# A nanobody against an Actinomycetes nucleotidyltransferase domain

The surface this nanobody covers is formed by one face of a helix, a strand near the C-terminus and a nonpolar patch between them, bordered by charged side chains. It belongs to a nucleotidyltransferase domain-containing protein from an Actinomycetes bacterium. Every structure and every change in binding described here is computed, not measured at the bench.

Target sequence: MTKLDLEKIERKKTERKELLQSSLERLLPQLESMGAVKVVVFGSLADGTIHSRSDLDILVIMPQERSGREWSHLIYSKIDRAIASDILVFNTVELAEEVKANVFLQHVLEGGRSVFEKDS

Starting nanobody: QVQLVESGGGLVQAGGSLRLSCAASGATFSKLTMTWFRQAPGKEREFVAAVIGVTGSTTYLPSVKGRFTISRDNAKNTVYLQMSSLKPEDTAVYYCGGNKWLFWFDEEDIDYWGQGTQVTVSS

A model of the two together, with the target as the first chain:
Amino acid sequence: MTKLDLEKIERKKTERKELLQSSLERLLPQLESMGAVKVVVFGSLADGTIHSRSDLDILVIMPQERSGREWSHLIYSKIDRAIASDILVFNTVELAEEVKANVFLQHVLEGGRSVFEKDS
Amino acid sequence: QVQLVESGGGLVQAGGSLRLSCAASGATFSKLTMTWFRQAPGKEREFVAAVIGVTGSTTYLPSVKGRFTISRDNAKNTVYLQMSSLKPEDTAVYYCGGNKWLFWFDEEDIDYWGQGTQVTVSS
Repeated sequence: MTKLDLEKIERKKTERKELLQSSLERLLPQLESMGAVKVVVFGSLADGTIHSRSDLDILVIMPQERSGREWSHLIYSKIDRAIASDILVFNTVELAEEVKANVFLQHVLEGGRSVFEKDS
Repeated sequence: QVQLVESGGGLVQAGGSLRLSCAASGATFSKLTMTWFRQAPGKEREFVAAVIGVTGSTTYLPSVKGRFTISRDNAKNTVYLQMSSLKPEDTAVYYCGGNKWLFWFDEEDIDYWGQGTQVTVSS
């Protein structure tokens, strides 16, 4: 692999990081205005592995006045998203129950990176 | 052109506490993600904690969670690491780092580094 090939790979990674960064910067205020309690980035982005097609994977924790399903519908229908994202939505009560036995969710909370937390 | 200067390291007994400080020079401090790393003798540098400038959200190395608290004072352009319940395995040189990213703060993502401050925890 040549020096030029390595530089091209790094430039593409940086360009993708900037796209994902700007997408998250647009998304977070919208989630906050909807009452989001916490937002966690997970997956390959949180562990530092990134490529030109990486997507934004986030867990959104919402207040309990609506179910996670209702919140998910509202978020997908109202949020302006420029790129594909995997948005997992729970309310606080659902999260507390589900985390007890859901190994995937446990890994997201242990290995993910919190990017927003209400009253933090 | 951001310069970072750590302070507050020293010798402390196991179970004791220390507060590290990292003073930054630069107009954009409040937007930077600030990170602490540490390097013990014979080991690779490891992530300890991060605080995101835009949101104030924090992330911790699991082994320090509950014992260490990262915080920032944007008026003083300073980030802190409050260390409690210190153990001999916390002995290391602690480094302050900064970058523009919201969730990329691994060692290779850091744009600005301090010179480090030694923390030694005696048994």

Residues are numbered sequentially along each chain, without an antibody numbering scheme. In the starting model, CDR2 lies against the target's strand at S114 to F116, while CDR3 spans the helix, the nonpolar patch and target R113. Each variant is made from the running best and compared with it.

## The helix and the strand beside it

The first edit is D109→L in CDR3, where the aspartate forms a salt bridge with target K17. The predicted effect is strongly negative, and the variant has no reliable bound pose. Leucine cannot pair with a lysine's charge, so this bridge probably helps hold CDR3 against the helix.

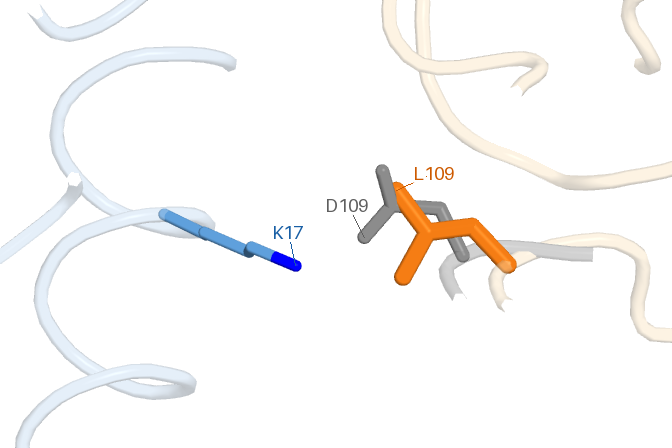
D109→L beside target K17, with the old side chain in gray, the new one in orange and target residues in blue. In every panel, a dashed line is a polar contact in that particular model; a bond that most other predictions lack is treated as absent in the text.

T55→L changes a CDR2 threonine that hydrogen-bonds to the backbone of target V115 and touches V115 and F116. Here the predicted effect is negative. The leucine contacts target L28 instead. Binder S57 gains a bond to the V115 backbone but loses its bonds to S114 and its packing against V115. A small polar residue seems to suit the strand better than a longer nonpolar one.

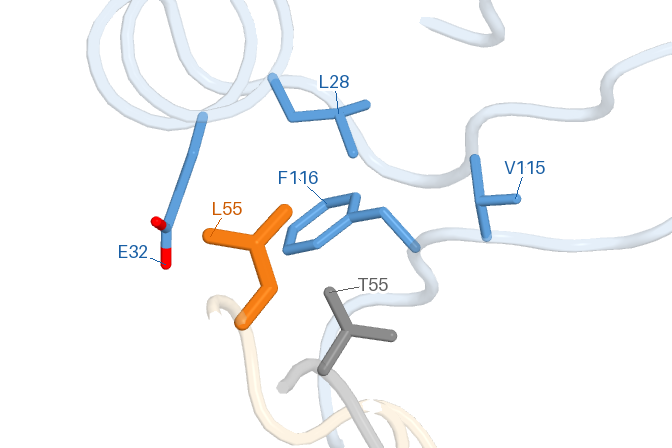
T55→L with target L28, E32, V115 and F116.

In CDR3, F105→D replaces a ring that rests against target R113. The variant shows a large negative predicted effect, and its position on the target becomes uncertain. Aspartate might seem a natural partner for arginine, but binder D106 already fills that role. Losing the ring's broad surface and placing like charges side by side could both hurt.

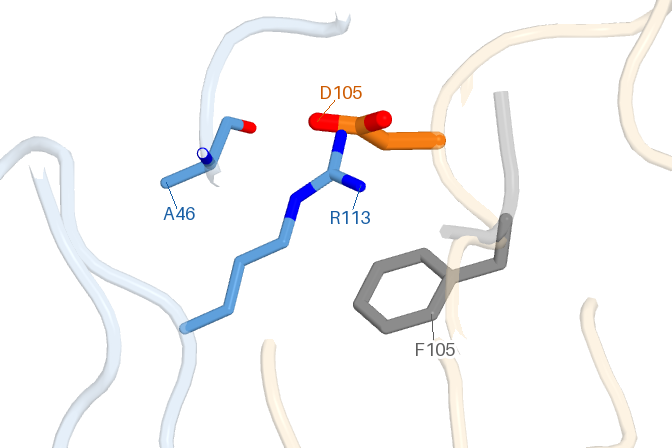
F105→D overlaid on the earlier pose, near target A46 and R113.

I52→L swaps a CDR2 residue touching target V115 for its isomer. The predicted effect is negative. Leucine still reaches V115, but binder S57 loses its hydrogen bonds to target S114, and binder F103 loses contact with target L56. Moving the side chain's branch point may be enough to shift how the loops sit.

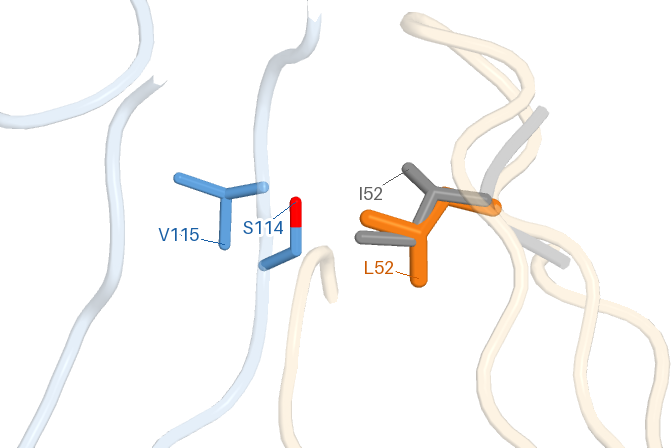
I52→L beside target S114 and V115.

## The nonpolar patch and R113

F103→V/W104→V/F105→V replaces a run of aromatic residues in CDR3. F103 contacts target L24, V41, L45, L56, R113 and V115, and its backbone bonds to R113. W104 lies against target K17, L20 and I50 and bonds to the L45 backbone, while F105 touches R113. Together the edits have a strongly negative predicted effect, leaving no dependable model of the complex. Much packing surface goes at once, and this variant cannot show which loss matters.

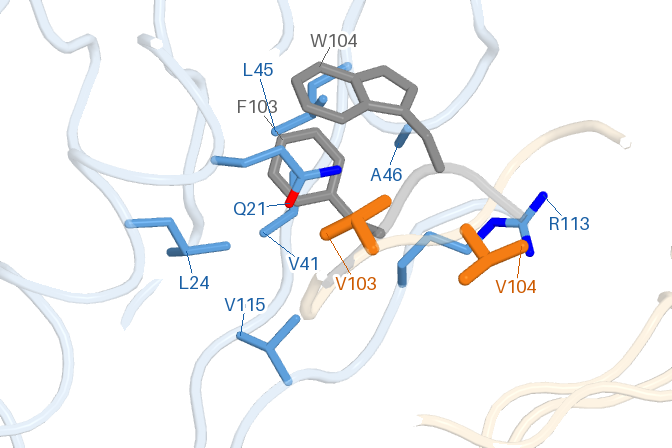
F103→V and W104→V among target Q21, L24, V41, L45, A46, R113 and V115.

F103→V alone changes only the ring that reaches across the nonpolar patch. Its predicted effect is positive, and it becomes the running best. The valine keeps target V41 and L45 and the backbone bond to R113, giving up the other contacts. A compact, branched side chain may let the loop settle more easily, so touching more residues need not mean fitting better. The previous variant's loss therefore probably involves position 104, position 105 or both.

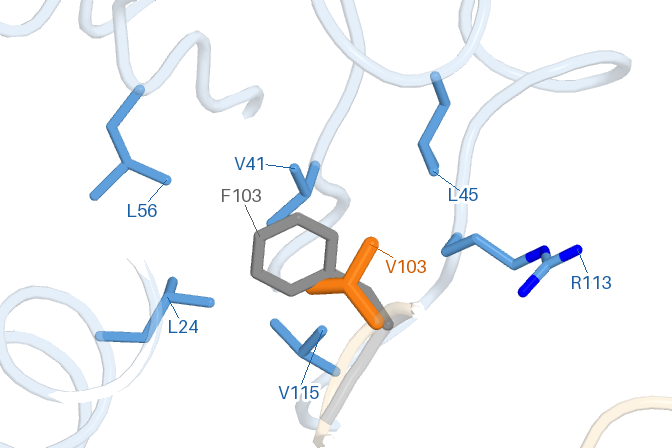
F103→V with target L24, V41, L45, L56, R113 and V115.

With V103 in place, F105→Y adds a hydroxyl to the ring that meets target R113. The predicted effect is negative by a wide margin, with no trustworthy pose. The contacts do not explain such a response to a small change, and the result speaks only for tyrosine in this particular sequence.

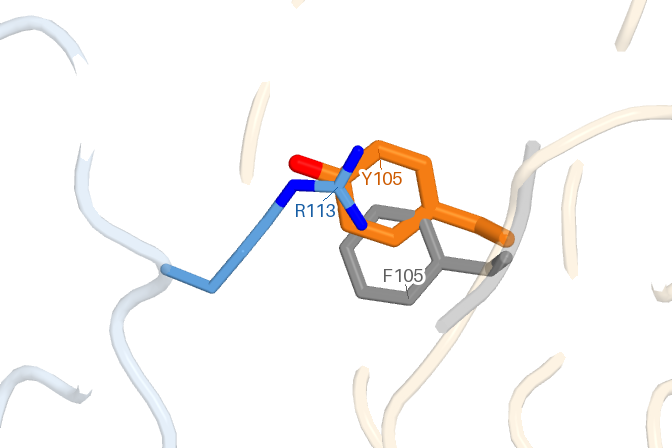
F105→Y superimposed on the earlier pose, beside target R113.

## Polar contacts and their neighbors

T55→Q/K100→T/D106→I touches both loops. Binder T55 bonds to the target's V115 backbone, K100 pairs with target E18 and bonds through its backbone to Q21, and D106 pairs with target R113. A large negative predicted effect follows, and the nanobody cannot be placed with confidence. Removing the charges that face E18 and R113 is a plausible cause, though the edits are not separated.

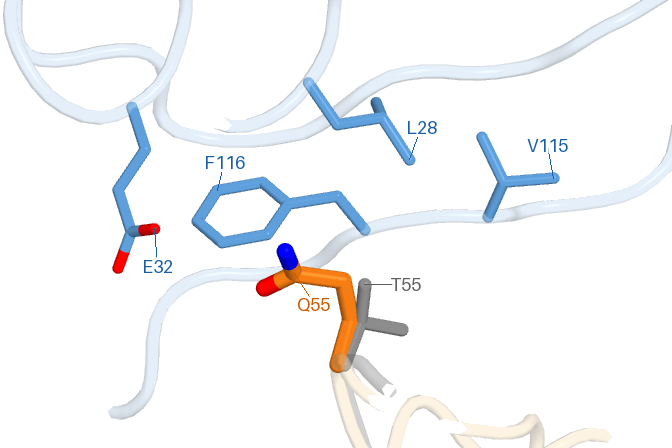
T55→Q overlaid on the earlier pose, near target L28, E32, V115 and F116.

N99→T alters a CDR3 residue with no consistent target contact. The predicted effect is neutral, so the running best keeps its asparagine. Threonine makes no lasting contact either, which suggests that either small polar residue can serve here.

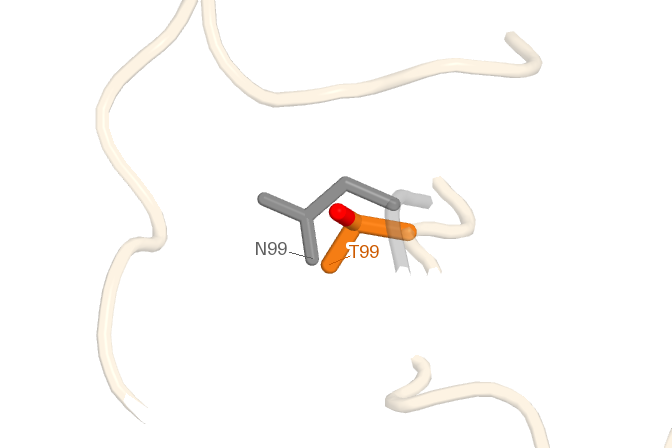
N99→T, with no target residue near enough to draw.

L102→R changes a CDR3 leucine that lies against target Q21 and bonds to it through the backbone. For this variant the predicted effect is strongly negative, and no convincing pose emerges. Although the helix carries glutamates, a long, charged side chain may fit poorly where leucine sits close to Q21 and the nonpolar L24.

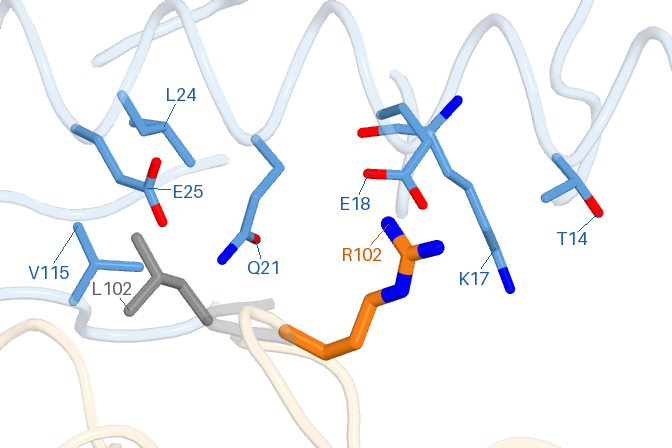
L102→R placed on the earlier pose, among target T14, K17, E18, Q21, L24, E25 and V115.

## Where CDR2 and CDR3 meet the strand

V54→G removes a CDR2 side chain that has no regular contact with the target. The predicted effect is positive, and the running best now carries G54 and V103. Glycine makes no contact itself, but binder S57 gains a hydrogen bond to the backbone of target F116. Its greater backbone freedom may help the loop lie along the strand.

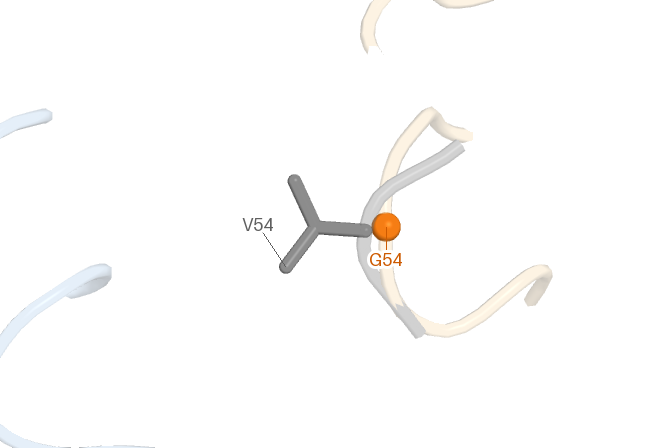
V54→G, which has no target residue close enough to show.

F105→D returns on this new background, again replacing the ring against target R113. Once more the predicted effect is strongly negative and the pose unreliable. The repeat supports the inference that a negative charge cannot substitute for an aromatic surface here.

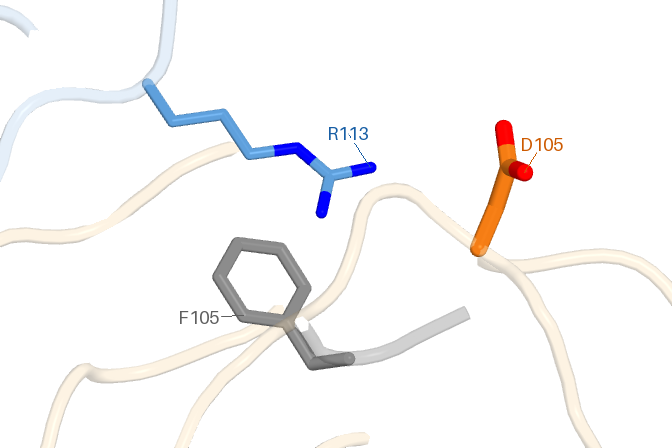
F105→D superimposed on the earlier pose, next to target R113.

T55→W/L102→Y/F105→W enlarges binder residues that meet the target at V115 and F116, at Q21 and at R113, respectively. The combination has a large negative predicted effect. W55 touches target L28, P29 and F116 but lacks the bond to the V115 backbone. Y102 retains Q21 and adds packing and a hydrogen bond with target E25, while W105 stays on R113 and binder V103 now touches it too. The added contacts may not repay the lost strand bond or the extra bulk, but no single edit can be blamed.

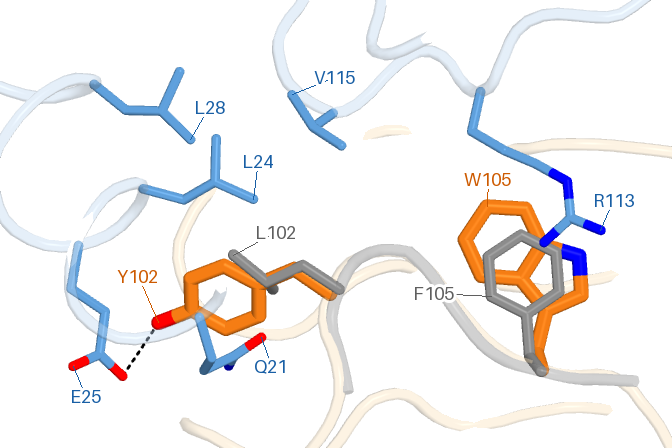
L102→Y and F105→W with target Q21, L24, E25, L28, R113 and V115.

I52→Q/T55→G/V103→Y alters the binder's I52 contact with target V115, its T55 contacts along the strand, and its V103 contacts with V41 and L45. The predicted effect is sharply negative, and the bound arrangement is unresolved. Weaker strand packing and a bulky polar ring in the nonpolar patch could each contribute.

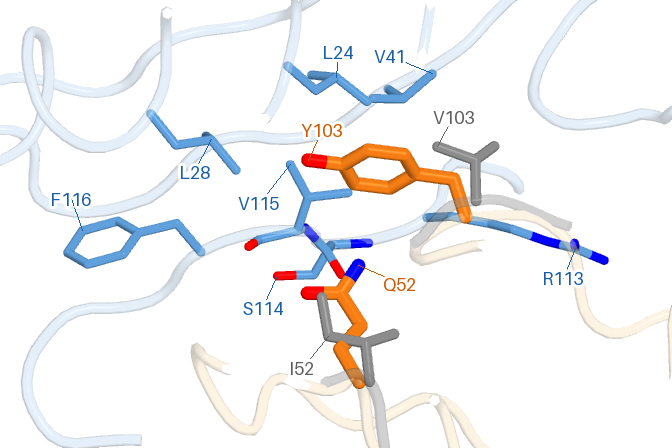
V103→Y and I52→Q overlaid on the earlier pose, with target L24, L28, V41 and R113 to F116.

## CDR3 from E18 to V41

In N99→T/K100→R/F105→Y, the old asparagine has no stable target contact, the lysine pairs with target E18 and bonds to Q21, and the phenylalanine rests on R113. The predicted effect is positive, and all three edits enter the running best. R100 and Y105 preserve their predecessors' contacts, and T99 still makes none. Binder T59 gains a bond to the target's S114 backbone and binder W101 reaches target T14, while the S57 bond to F116 and the W104 bond to L45 disappear.

Arginine's broader charged group may suit E18, but it is never tested alone. On an earlier background, without G54, N99→T was neutral and F105→Y strongly negative. The gain belongs to the combination, and tyrosine's value evidently depends on the surrounding sequence.

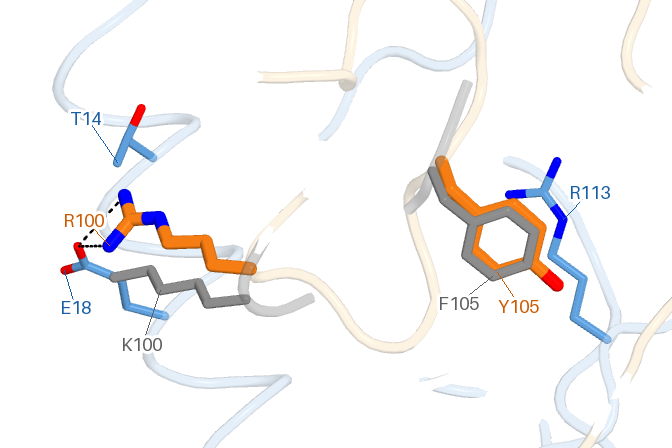
K100→R and F105→Y with target T14, E18 and R113.

V103→M lengthens the binder side chain that now touches target V41, at a position whose backbone bonds to R113. The result is a large negative predicted effect, with no reliable pose. Since phenylalanine was accommodated in the starting design, size alone is an unlikely explanation. Methionine's flexible chain may simply hold the loop less firmly.

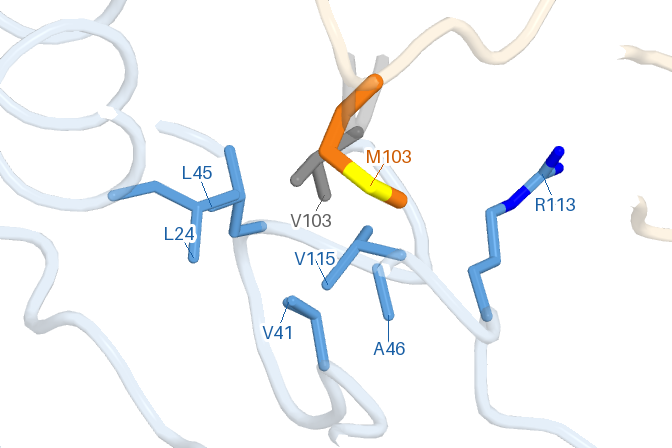
V103→M among target L24, V41, L45, A46, R113 and V115.

V103→A shortens the same side chain against target V41. Its predicted effect is also strongly negative, and the placement is again uncertain. Alanine probably leaves too little surface to fill the space, whereas valine offers both packing and a branch that restrains the backbone.

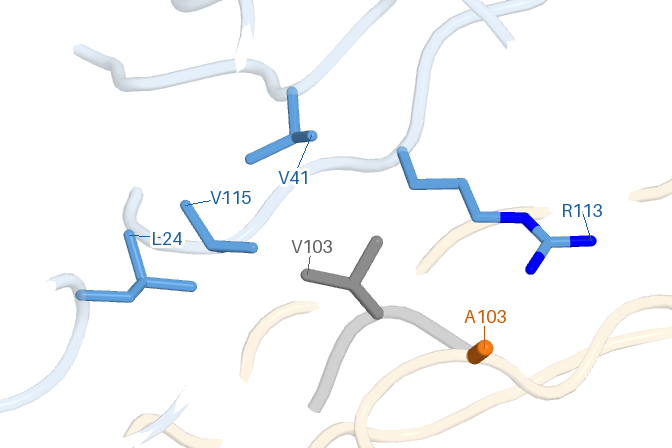
V103→A placed on the earlier pose, near target L24, V41, R113 and V115.

## What the target asks of a binder

The best design overall carries V54→G/N99→T/K100→R/F103→V/F105→Y. Relative to the start, its predicted effect on binding is strongly positive, and its interface is modelled with confidence.

Final nanobody: QVQLVESGGGLVQAGGSLRLSCAASGATFSKLTMTWFRQAPGKEREFVAAVIGGTGSTTYLPSVKGRFTISRDNAKNTVYLQMSSLKPEDTAVYYCGGTRWLVWYDEEDIDYWGQGTQVTVSS

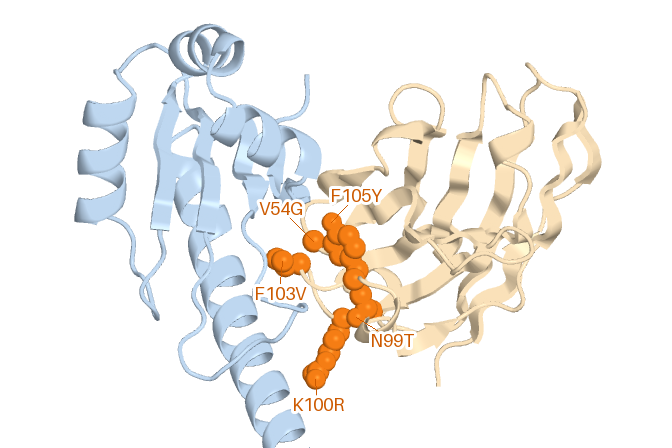
The whole final complex, with the target in pale blue, the binder in pale orange and side chains that differ from the start as orange spheres.

Along the helix, the predictions favor complementary charges: binder D109 opposite target K17, and a basic residue at 100 opposite E18. Between them, binder L102 meets target Q21 and L24, while W101 and W104 cover the helix, with W104 also reaching I50. Neither tryptophan is tested alone. In the nonpolar patch, binder position 103 does best with valine against target V41. At target R113, the favored arrangement is an aromatic ring at binder 105 beside the acidic D106, with tyrosine supported only in the final combination.

Along the target's S114 to F116 strand, the predictions favor binder I52 for packing, glycine at 54, and small hydroxyl-bearing residues at 55, 57 and 59 for hydrogen bonds. They disfavor leucine at 52, 55 or 109, arginine at 102, methionine or alanine at 103, and aspartate at 105. Adding bulk at several sites also fares poorly, even when it creates contacts. The designs predicted to bind best preserve the salt bridges and the hydrogen bonding along the strand, with a compact fit in between.